# Reading a nanobody interface on methylmalonyl-CoA epimerase, swap by swap

Target, methylmalonyl-CoA epimerase from Myxococcia (possibly one domain of it): MTVRAKGLDHVAIVVRDLEESIPLWRDALGLELTHVEEVPEQAVKTAIFGHGMGRVELICPTTQDSGVAKFLTSRGEGLHHVCIEVEDIESAMDSLRKAGAPLIDKEPRPGAGGARVAFVHPKGMRGVLTELRQGPPDPATPVSGGGRRRP

Starting binder, a nanobody: QVQLVESGGGLVQAGGSLTLSCVASGRNIRTYEIGWFRQAPGKEREFVAAIIWLVRLTNYADSVKGRFTISRDDAKNTVYLQMNSLKPEETAVYYCAAGKPSGNPSNLENYDYWGQGTQVTVSS

The two are predicted to dock like this:
Amino acid sequence: MTVRAKGLDHVAIVVRDLEESIPLWRDALGLELTHVEEVPEQAVKTAIFGHGMGRVELICPTTQDSGVAKFLTSRGEGLHHVCIEVEDIESAMDSLRKAGAPLIDKEPRPGAGGARVAFVHPKGMRGVLTELRQGPPDPATPVSGGGRRRP
Amino acid sequence: QVQLVESGGGLVQAGGSLTLSCVASGRNIRTYEIGWFRQAPGKEREFVAAIIWLVRLTNYADSVKGRFTISRDDAKNTVYLQMNSLKPEETAVYYCAAGKPSGNPSNLENYDYWGQGTQVTVSS
């Protein structure tokens, strides 16, 4: 079965300071800031612009010894990764393994906004650090499950 | 699930200063934008200032810019509004509010939680 990606979820940009960076994206470019969050599992604070797919994410390290902090120290501010939304993250990871792409994560882990995520090593994607993302189930379903009253 | 309690209101002479406090409690309070609004008798509630807690990003109404300063104290879970050079027309009930960051801090509909208000009276 061919794994189906839904498309580009976001581009992530490493910044030194969210307070200084958000005005450039929100005020100068006019993007809508929709979410801020500290993600302890990734040792970052994030700011997300936009809704749905095609968002911009700013990430700022909260510790000095994380991968994001090391990226910032060695490369400075800039593009960090692209994130691809997939229908089924386990199936996507298996497909990439079969294609010979090395994965950084062996299993999905928690991401921002309740998503499950896994990173693909840049070697597997011709130099591009790629995040796979499966978002949470649609919260619009009523508490009583999927039941509907007849009209 | 978010509770906001304002304090620090009172009577002050025109040109004077006053500090309002908003003690905030609740789950994930630091992911919120905290705003100050005010309502004079017979008028609509209007935006004064806001801060996005986690990143300390601030916004001010044009009428208060340069005279008012919004800030936070993480240890006390408190947002402050320092009001300097107060004018009699700034007499109002001042409200603290919390909502998700939206890029439009002046829109009342973006705030889901509201305090009970604190009266500020500026005498001439």
């Amino acid at each position: 079965m061919t794994v189906r990606a839904k498309g580009l979820d976001h581009v992530a940009i490493v910044v030194r300071d969210l307070e200084e960076s958000i005005p450039l994206w929100r005020d100068a470019l006019g993007l809508e800031l929709t979410h801020v969050e500290e993600v302890p599992e990734q040792a970052v604070k994030t700011a997300i612009f936009g809704h749905g797919m095609g968002r911009v994410e700013l990430i700022c390290p909260t510790t000095q010894d994380s991968g994001v902090a090391k990226f910032l120290t060695s490369r400075g501010e800039g593009l960090h990764h692209v994130c691809i939304e997939v229908e089924d993250i386990e199936s996507a990871m298996d497909s990439l393994r079969k294609a010979g792409a090395p994965l950084i994560d062996k299993e999905p882990r928690p991401g921002a906004g309740g998503a499950r995520v896994a990173f693909v090593h840049p070697k597997g994607m011709r130099g591009v650090l790629t995040e796979l993302r499966q978002g949470p189930p649609d919260p619009a379903t009523p508490v009583s499950g999927g039941g509907r009253r007849r009209p | 699930q978010v509770q906001l309690v304002e304090s620090g209101g009172g009577l002050v002479q025109a040109g004077g200063s006053l500090t309002l406090s908003c003690v905030a409690s609740g789950r994930n309070i630091r992911t919120y934008e905290i705003g100050w609004f005010r309502q004079a008798p017979g008028k609509e509630r209007e935006f004064v200032a806001a801060i996005i807690w986690l990143v300390r990003l601030t916004n001010y109404a044009d009428s208060v810019k340069g005279r008012f300063t919004i800030s936070r104290d993480d240890a006390k879970n408190t947002v402050y509004l320092q009001m300097n050079s107060l004018k009699p027309e700034e007499t109002a009930v001042y409200y603290c509010a919390a909502g998700k960051p939206s890029g439009n801090p002046s829109n009342l509909e973006n705030y889901d939680y509201w305090g009970q208000g604190t009266q500020v009276t500026v005498s001439s």

Residues were numbered sequentially along each chain shown. The structures and binding effects here were all computed; plausible as they are, none was measured.

The site on the target combined a helix (L18, E19, I22, P23, R26), a loop (L31, E32, L33) and strand residues T34, V36, E37, E38 and K45. It was a greasy surface edged with charge, mostly negative. In the starting model, the binder's CDR2 did most of the work. I52 packed against V36, L54 sat among V36, E37, E38 and K45, V55 covered L18 and I22, L57 covered I22 and P23, and R56 formed a salt bridge with E19. From CDR3, P101 packed against L33.

Each candidate below was compared with the running best, "the baseline", and replaced it only if predicted to bind better.

## 1. I52Y, V55R, R56H

As a result of I52Y, V55R and R56H, affinity toward the target was predicted to be lost, by a large margin. In the baseline, I52 packed on the target's V36, V55 on its L18 and I22, and R56 paired with its E19. The model gave no trustworthy placement for the replacements. One likely factor was V55→R, which put a charge where a nonpolar side chain had met nonpolar residues, but the three swaps can't be separated.

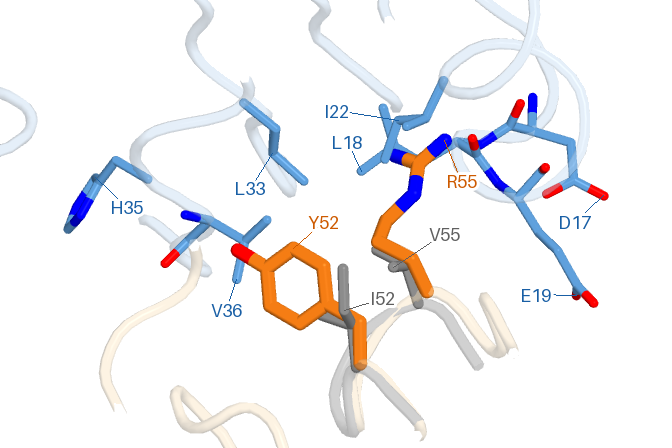
I52Y and V55R laid onto the earlier design's pose, old side chains gray and new ones orange, with target residues D17, L18, E19, I22, L33, H35 and V36 in blue. The close-ups each come from a single predicted structure, whose polar contacts are dashed; a bond that most other predictions lack is treated as absent in the text.

## 2. S102V

Mutant: S102V; predicted classification: affinity-reducing. S102, in CDR3, had only grazed the target's L33, and V102 had no reliable pose. Valine is nonpolar, as is L33, so the contacts don't explain the loss.

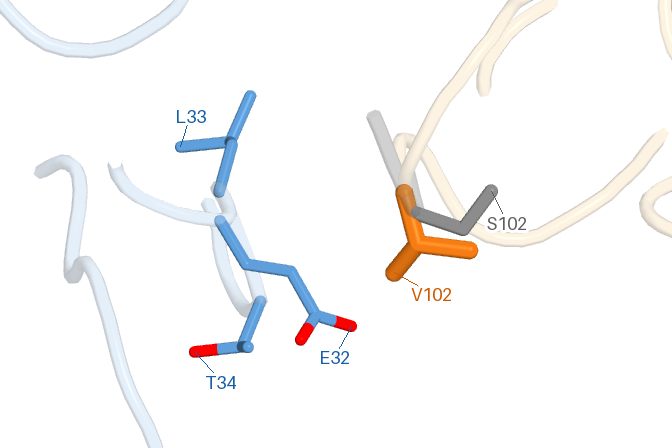
S102V in close-up, with target residues E32, L33 and T34.

## 3. T31S

Consider T31S, in CDR1, which was predicted to improve binding. T31 had made only slight contact with the target's V36. S31 was modelled with a hydrogen bond from its side chain to the V36 backbone. Both residues carry a hydroxyl, so serine's smaller size may have let it settle better here. T31S was carried forward into the baseline.

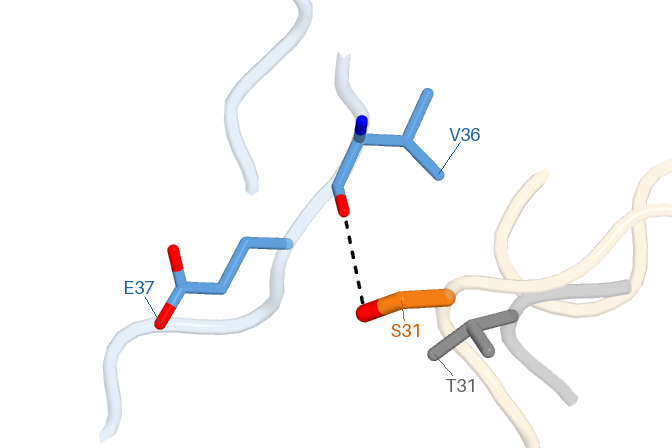
T31S in close-up, with target residues V36 and E37.

## 4. Y111K

Following Y111K, this binder was predicted to bind the target as strongly as before. Neither Y111 nor K111, in CDR3, had a steady contact with the target. That probably explains why even a change from an aromatic ring to a positive charge made no difference.

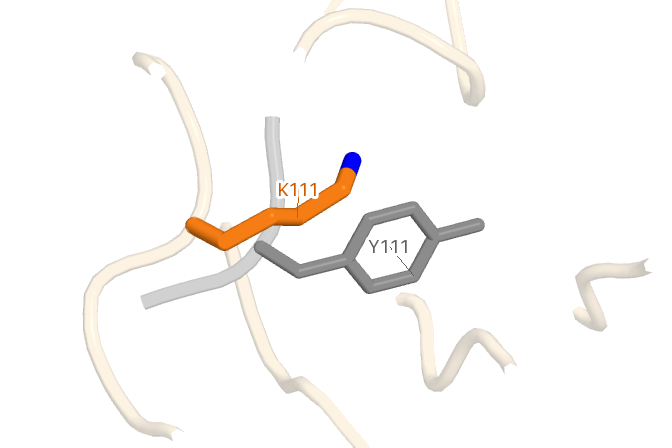
Y111K in close-up, with no target residue close enough to be drawn.

## 5. L54G

L54G was predicted to leave the binder's hold on the target much looser than the baseline's. L54, in CDR2, had packed against V36, E37, E38 and K45 of the target. G54 came back without a dependable pose. Glycine has no side chain to fill that space, which is the likely reason for so large a loss from a single swap.

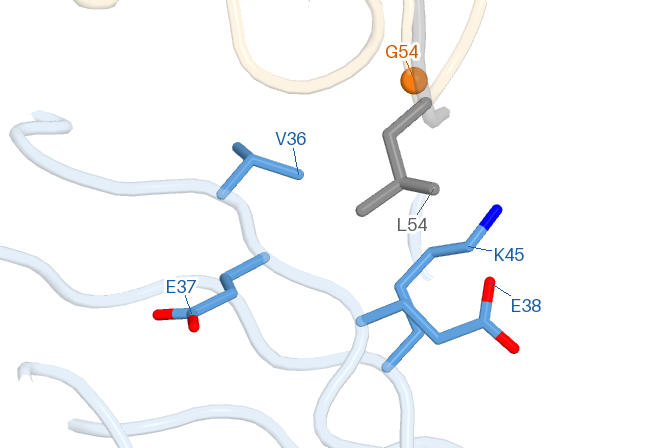
L54G in close-up, with target residues V36, E37, E38 and K45.

## 6. R30Y, L54W, R56P

As a result of R30Y, L54W and R56P, affinity toward the target was predicted to be lost, again by a large margin. R30, in CDR1, had merely brushed the target's V36, while in CDR2 L54 packed across V36, E37, E38 and K45 and R56 held its salt bridge to E19. None of the new residues could be placed with confidence. Proline has no charge to pair with E19, which probably hurt, though the share due to each swap is unknown.

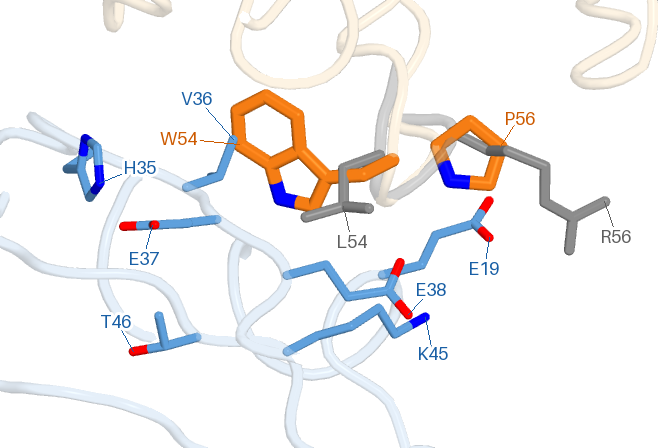
L54W and R56P laid onto the earlier design's pose, with target residues E19, H35, V36, E37, E38, K45 and T46.

## 7. L57S, S102P, D112F

Mutant: L57S, S102P, D112F; predicted classification: strongly affinity-reducing. In this baseline L57, in CDR2, packed on the target's E19 and I22, while the CDR3 residues S102 and D112 made only passing contact with L33 and R149. The new poses were all uncertain. Serine is small and polar, a poor substitute for leucine beside I22, so L57→S is a reasonable suspect, but nothing here isolates it.

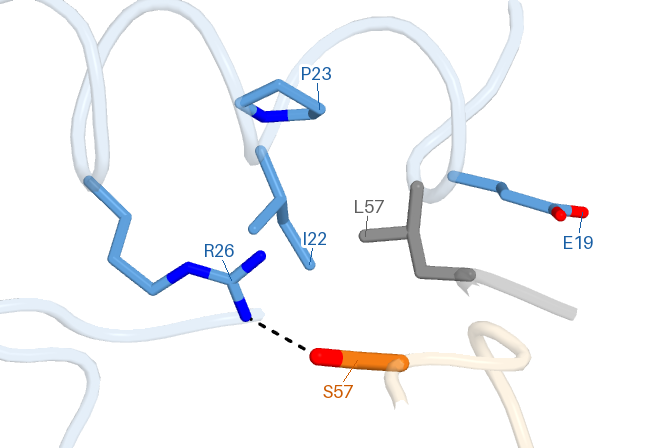
L57S in close-up, with target residues E19, I22, P23 and R26.

## 8. D112G

Consider D112G, in CDR3, which was predicted to leave binding alone. D112 had lightly touched the target's R149, and G112 had no steady contact. Although aspartate and arginine carry opposite charges, losing that touch cost nothing noticeable, so it probably contributed little.

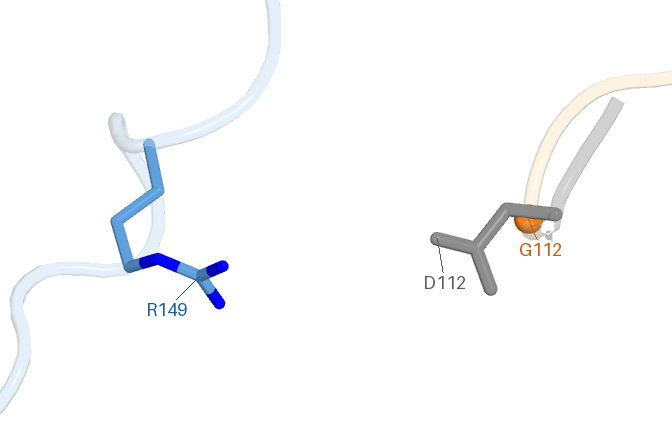
D112G in close-up, with target residue R149.

## 9. L108P

Following L108P, this binder was predicted to bind the target as strongly as before. This CDR3 position had no steady contact with the target as leucine or as proline, which fits the lack of effect.

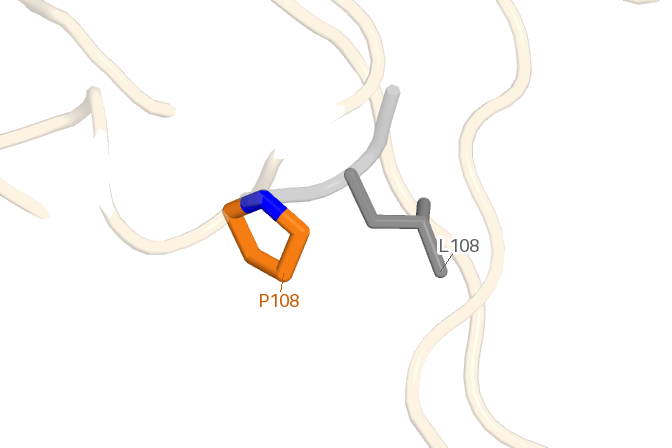
L108P in close-up, with no target residue close enough to be drawn.

## 10. L57I

L57I was predicted to leave the binder's hold on the target, versus the baseline, as it was. L57 had packed on E19 and I22 of the target; I57 kept I22 but not E19. Isoleucine is about as large and greasy as leucine, which probably preserved the part that mattered.

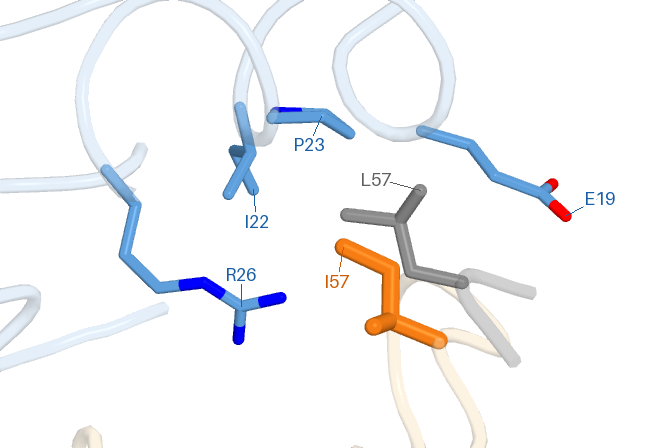
L57I in close-up, with target residues E19, I22, P23 and R26.

## 11. S31H, P101S, Y113N

As a result of S31H, P101S and Y113N, affinity toward the target was predicted to be lost, and heavily. S31 had been hydrogen-bonded to the backbone of the target's V36, and P101 had packed on L33 and V36; Y113, in CDR3, had no steady contact. The replacements had no firm pose. P101→S exchanged a nonpolar residue for a polar one beside two nonpolar neighbors, a plausible contributor, but the blame stays shared.

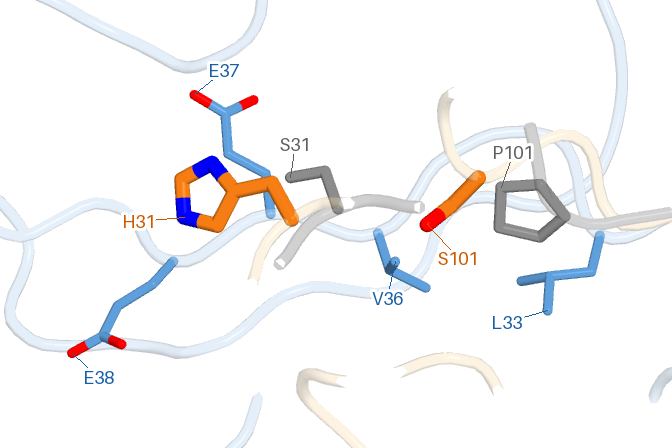
S31H and P101S in close-up, with target residues L33, V36, E37 and E38.

## 12. G103N

Mutant: G103N; predicted classification: affinity-enhancing. G103, in CDR3, had no steady contact with the target. N103 packed against R26 and E32, and its side chain hydrogen-bonded to the backbone of L31 and L33. Glycine has no side chain to offer, so the gain likely came from asparagine's polar one. G103N joined T31S in the baseline.

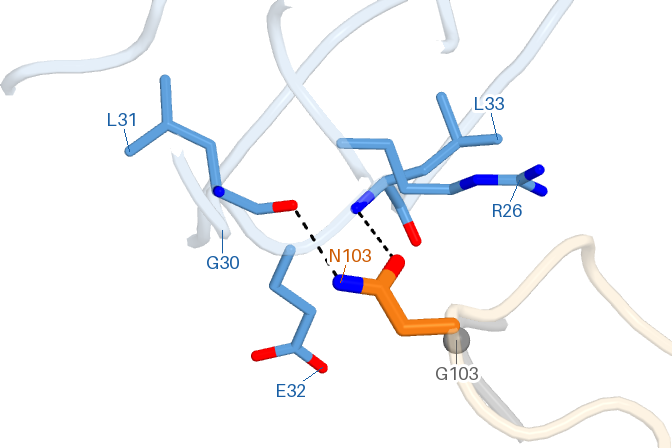
G103N in close-up, with target residues R26, G30, L31, E32 and L33.

## 13. R30Y, N59S, K100P

Consider R30Y, N59S and K100P, which together were predicted to leave binding alone. Y30 brushed the target's V36 just as R30 had, and P100 grazed T34 just as K100 had. Position 59, in CDR2, had no steady contact either way. S31 no longer packed on V36, with no visible penalty. The swapped positions were probably too peripheral to matter much, though opposing effects could have canceled.

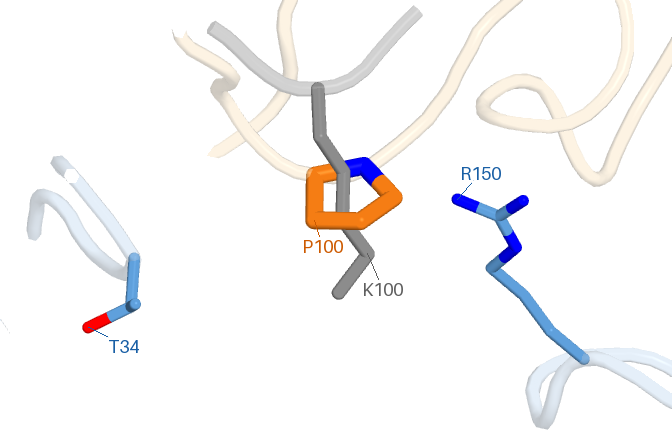
K100P in close-up, with target residues T34 and R150.

## 14. S102N

Following S102N, this binder was predicted to bind the target as strongly as before. S102 had just touched R26 and L33. N102 gained a hydrogen bond from its own backbone to R26, while S31 lost its packing on V36. Those two changes may have offset each other.

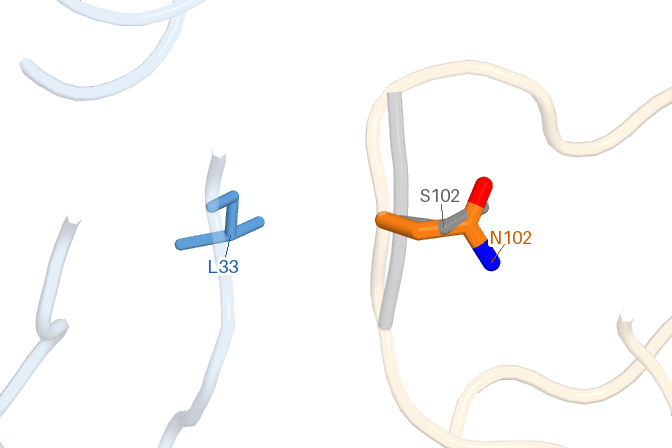
S102N in close-up, with target residue L33.

## 15. S31N, I52N, S102F

S31N, I52N and S102F were predicted to leave the binder's hold on the target far looser than the baseline's. S31 had both hydrogen-bonded to and packed on V36, I52 had packed on V36 too, and S102 had skimmed R26 and L33. No new residue had a convincing pose. I52→N put a polar side chain against nonpolar V36, a likely problem, but the three effects can't be split.

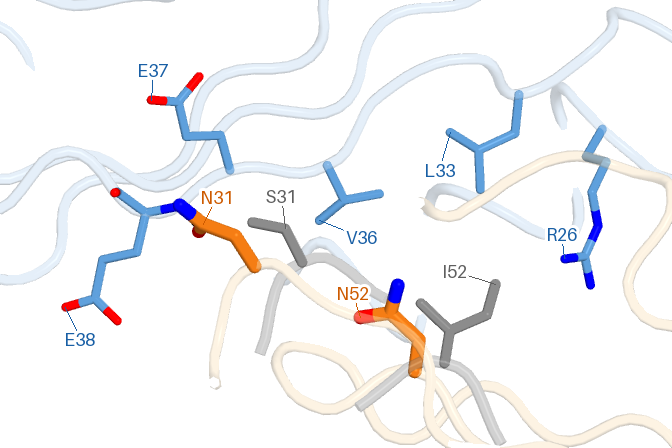
S31N and I52N in close-up, with target residues R26, L33, V36, E37 and E38.

## 16. E33L, P101V, S102N

As a result of E33L, P101V and S102N, affinity toward the target was predicted to be gained. Position 33, in CDR1, had no steady contact before or after. V101 kept the packing on L33 but not on V36, N102 only touched L33, and S31 lost its packing on V36. These contacts don't explain the gain. S102N had been neutral alone, so E33L, P101V or the combination was probably responsible. All three swaps entered the baseline.

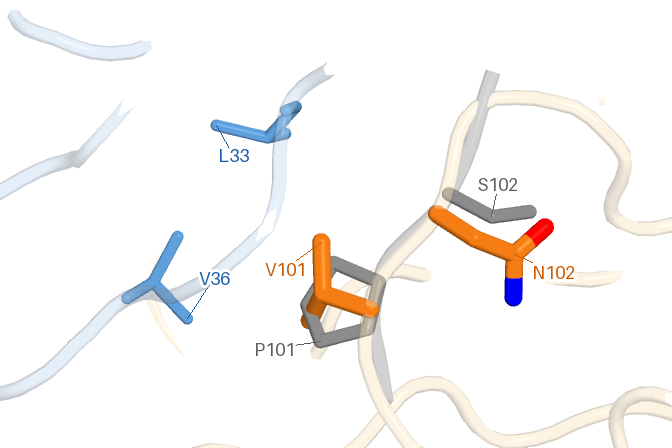
P101V and S102N in close-up, with target residues L33 and V36.

## The overall best

This last baseline was the best design of the run, carrying T31S, E33L, P101V, S102N and G103N. It was predicted to bind far more strongly than the start, with moderate confidence in its modelled interface.

Final binder: QVQLVESGGGLVQAGGSLTLSCVASGRNIRSYLIGWFRQAPGKEREFVAAIIWLVRLTNYADSVKGRFTISRDDAKNTVYLQMNSLKPEETAVYYCAAGKVNNNPSNLENYDYWGQGTQVTVSS

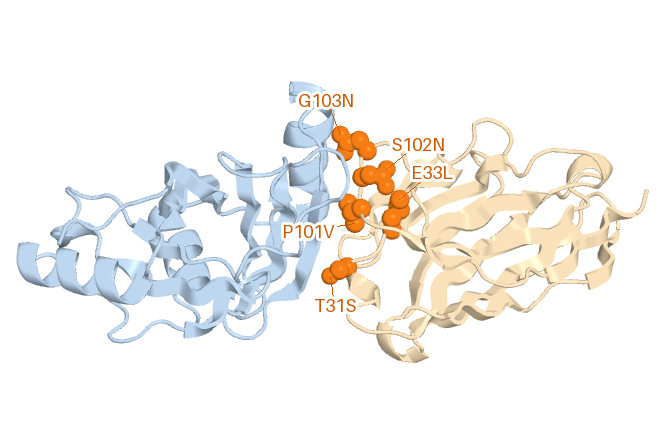
The whole final complex, target pale blue and binder pale orange, with side chains that differ from the start as orange spheres.

## What this target wants from a binder

The predictions favored a nonpolar CDR2 ridge. L54 had the clearest case, since trimming it to glycine alone was very costly. Position 57 accepted leucine or isoleucine; serine appeared only in a losing group. I52 and V55 seemed best kept nonpolar, and R56 best kept positive opposite E19, but those lessons rest on grouped swaps.

Around that ridge, small polar groups helped where they reached the target's backbone: serine at 31, near V36, and asparagine at 103, near L31 and L33. At 101, proline and valine both packed on L33, while serine fell in a losing group. Position 102 tolerated serine or asparagine, but valine alone was worse.

Positions 108, 111 and 112 looked free to change, at least to the single replacements tried. The main things to avoid were emptying the L54 position and, more tentatively, putting polar or charged side chains against the target's nonpolar patch.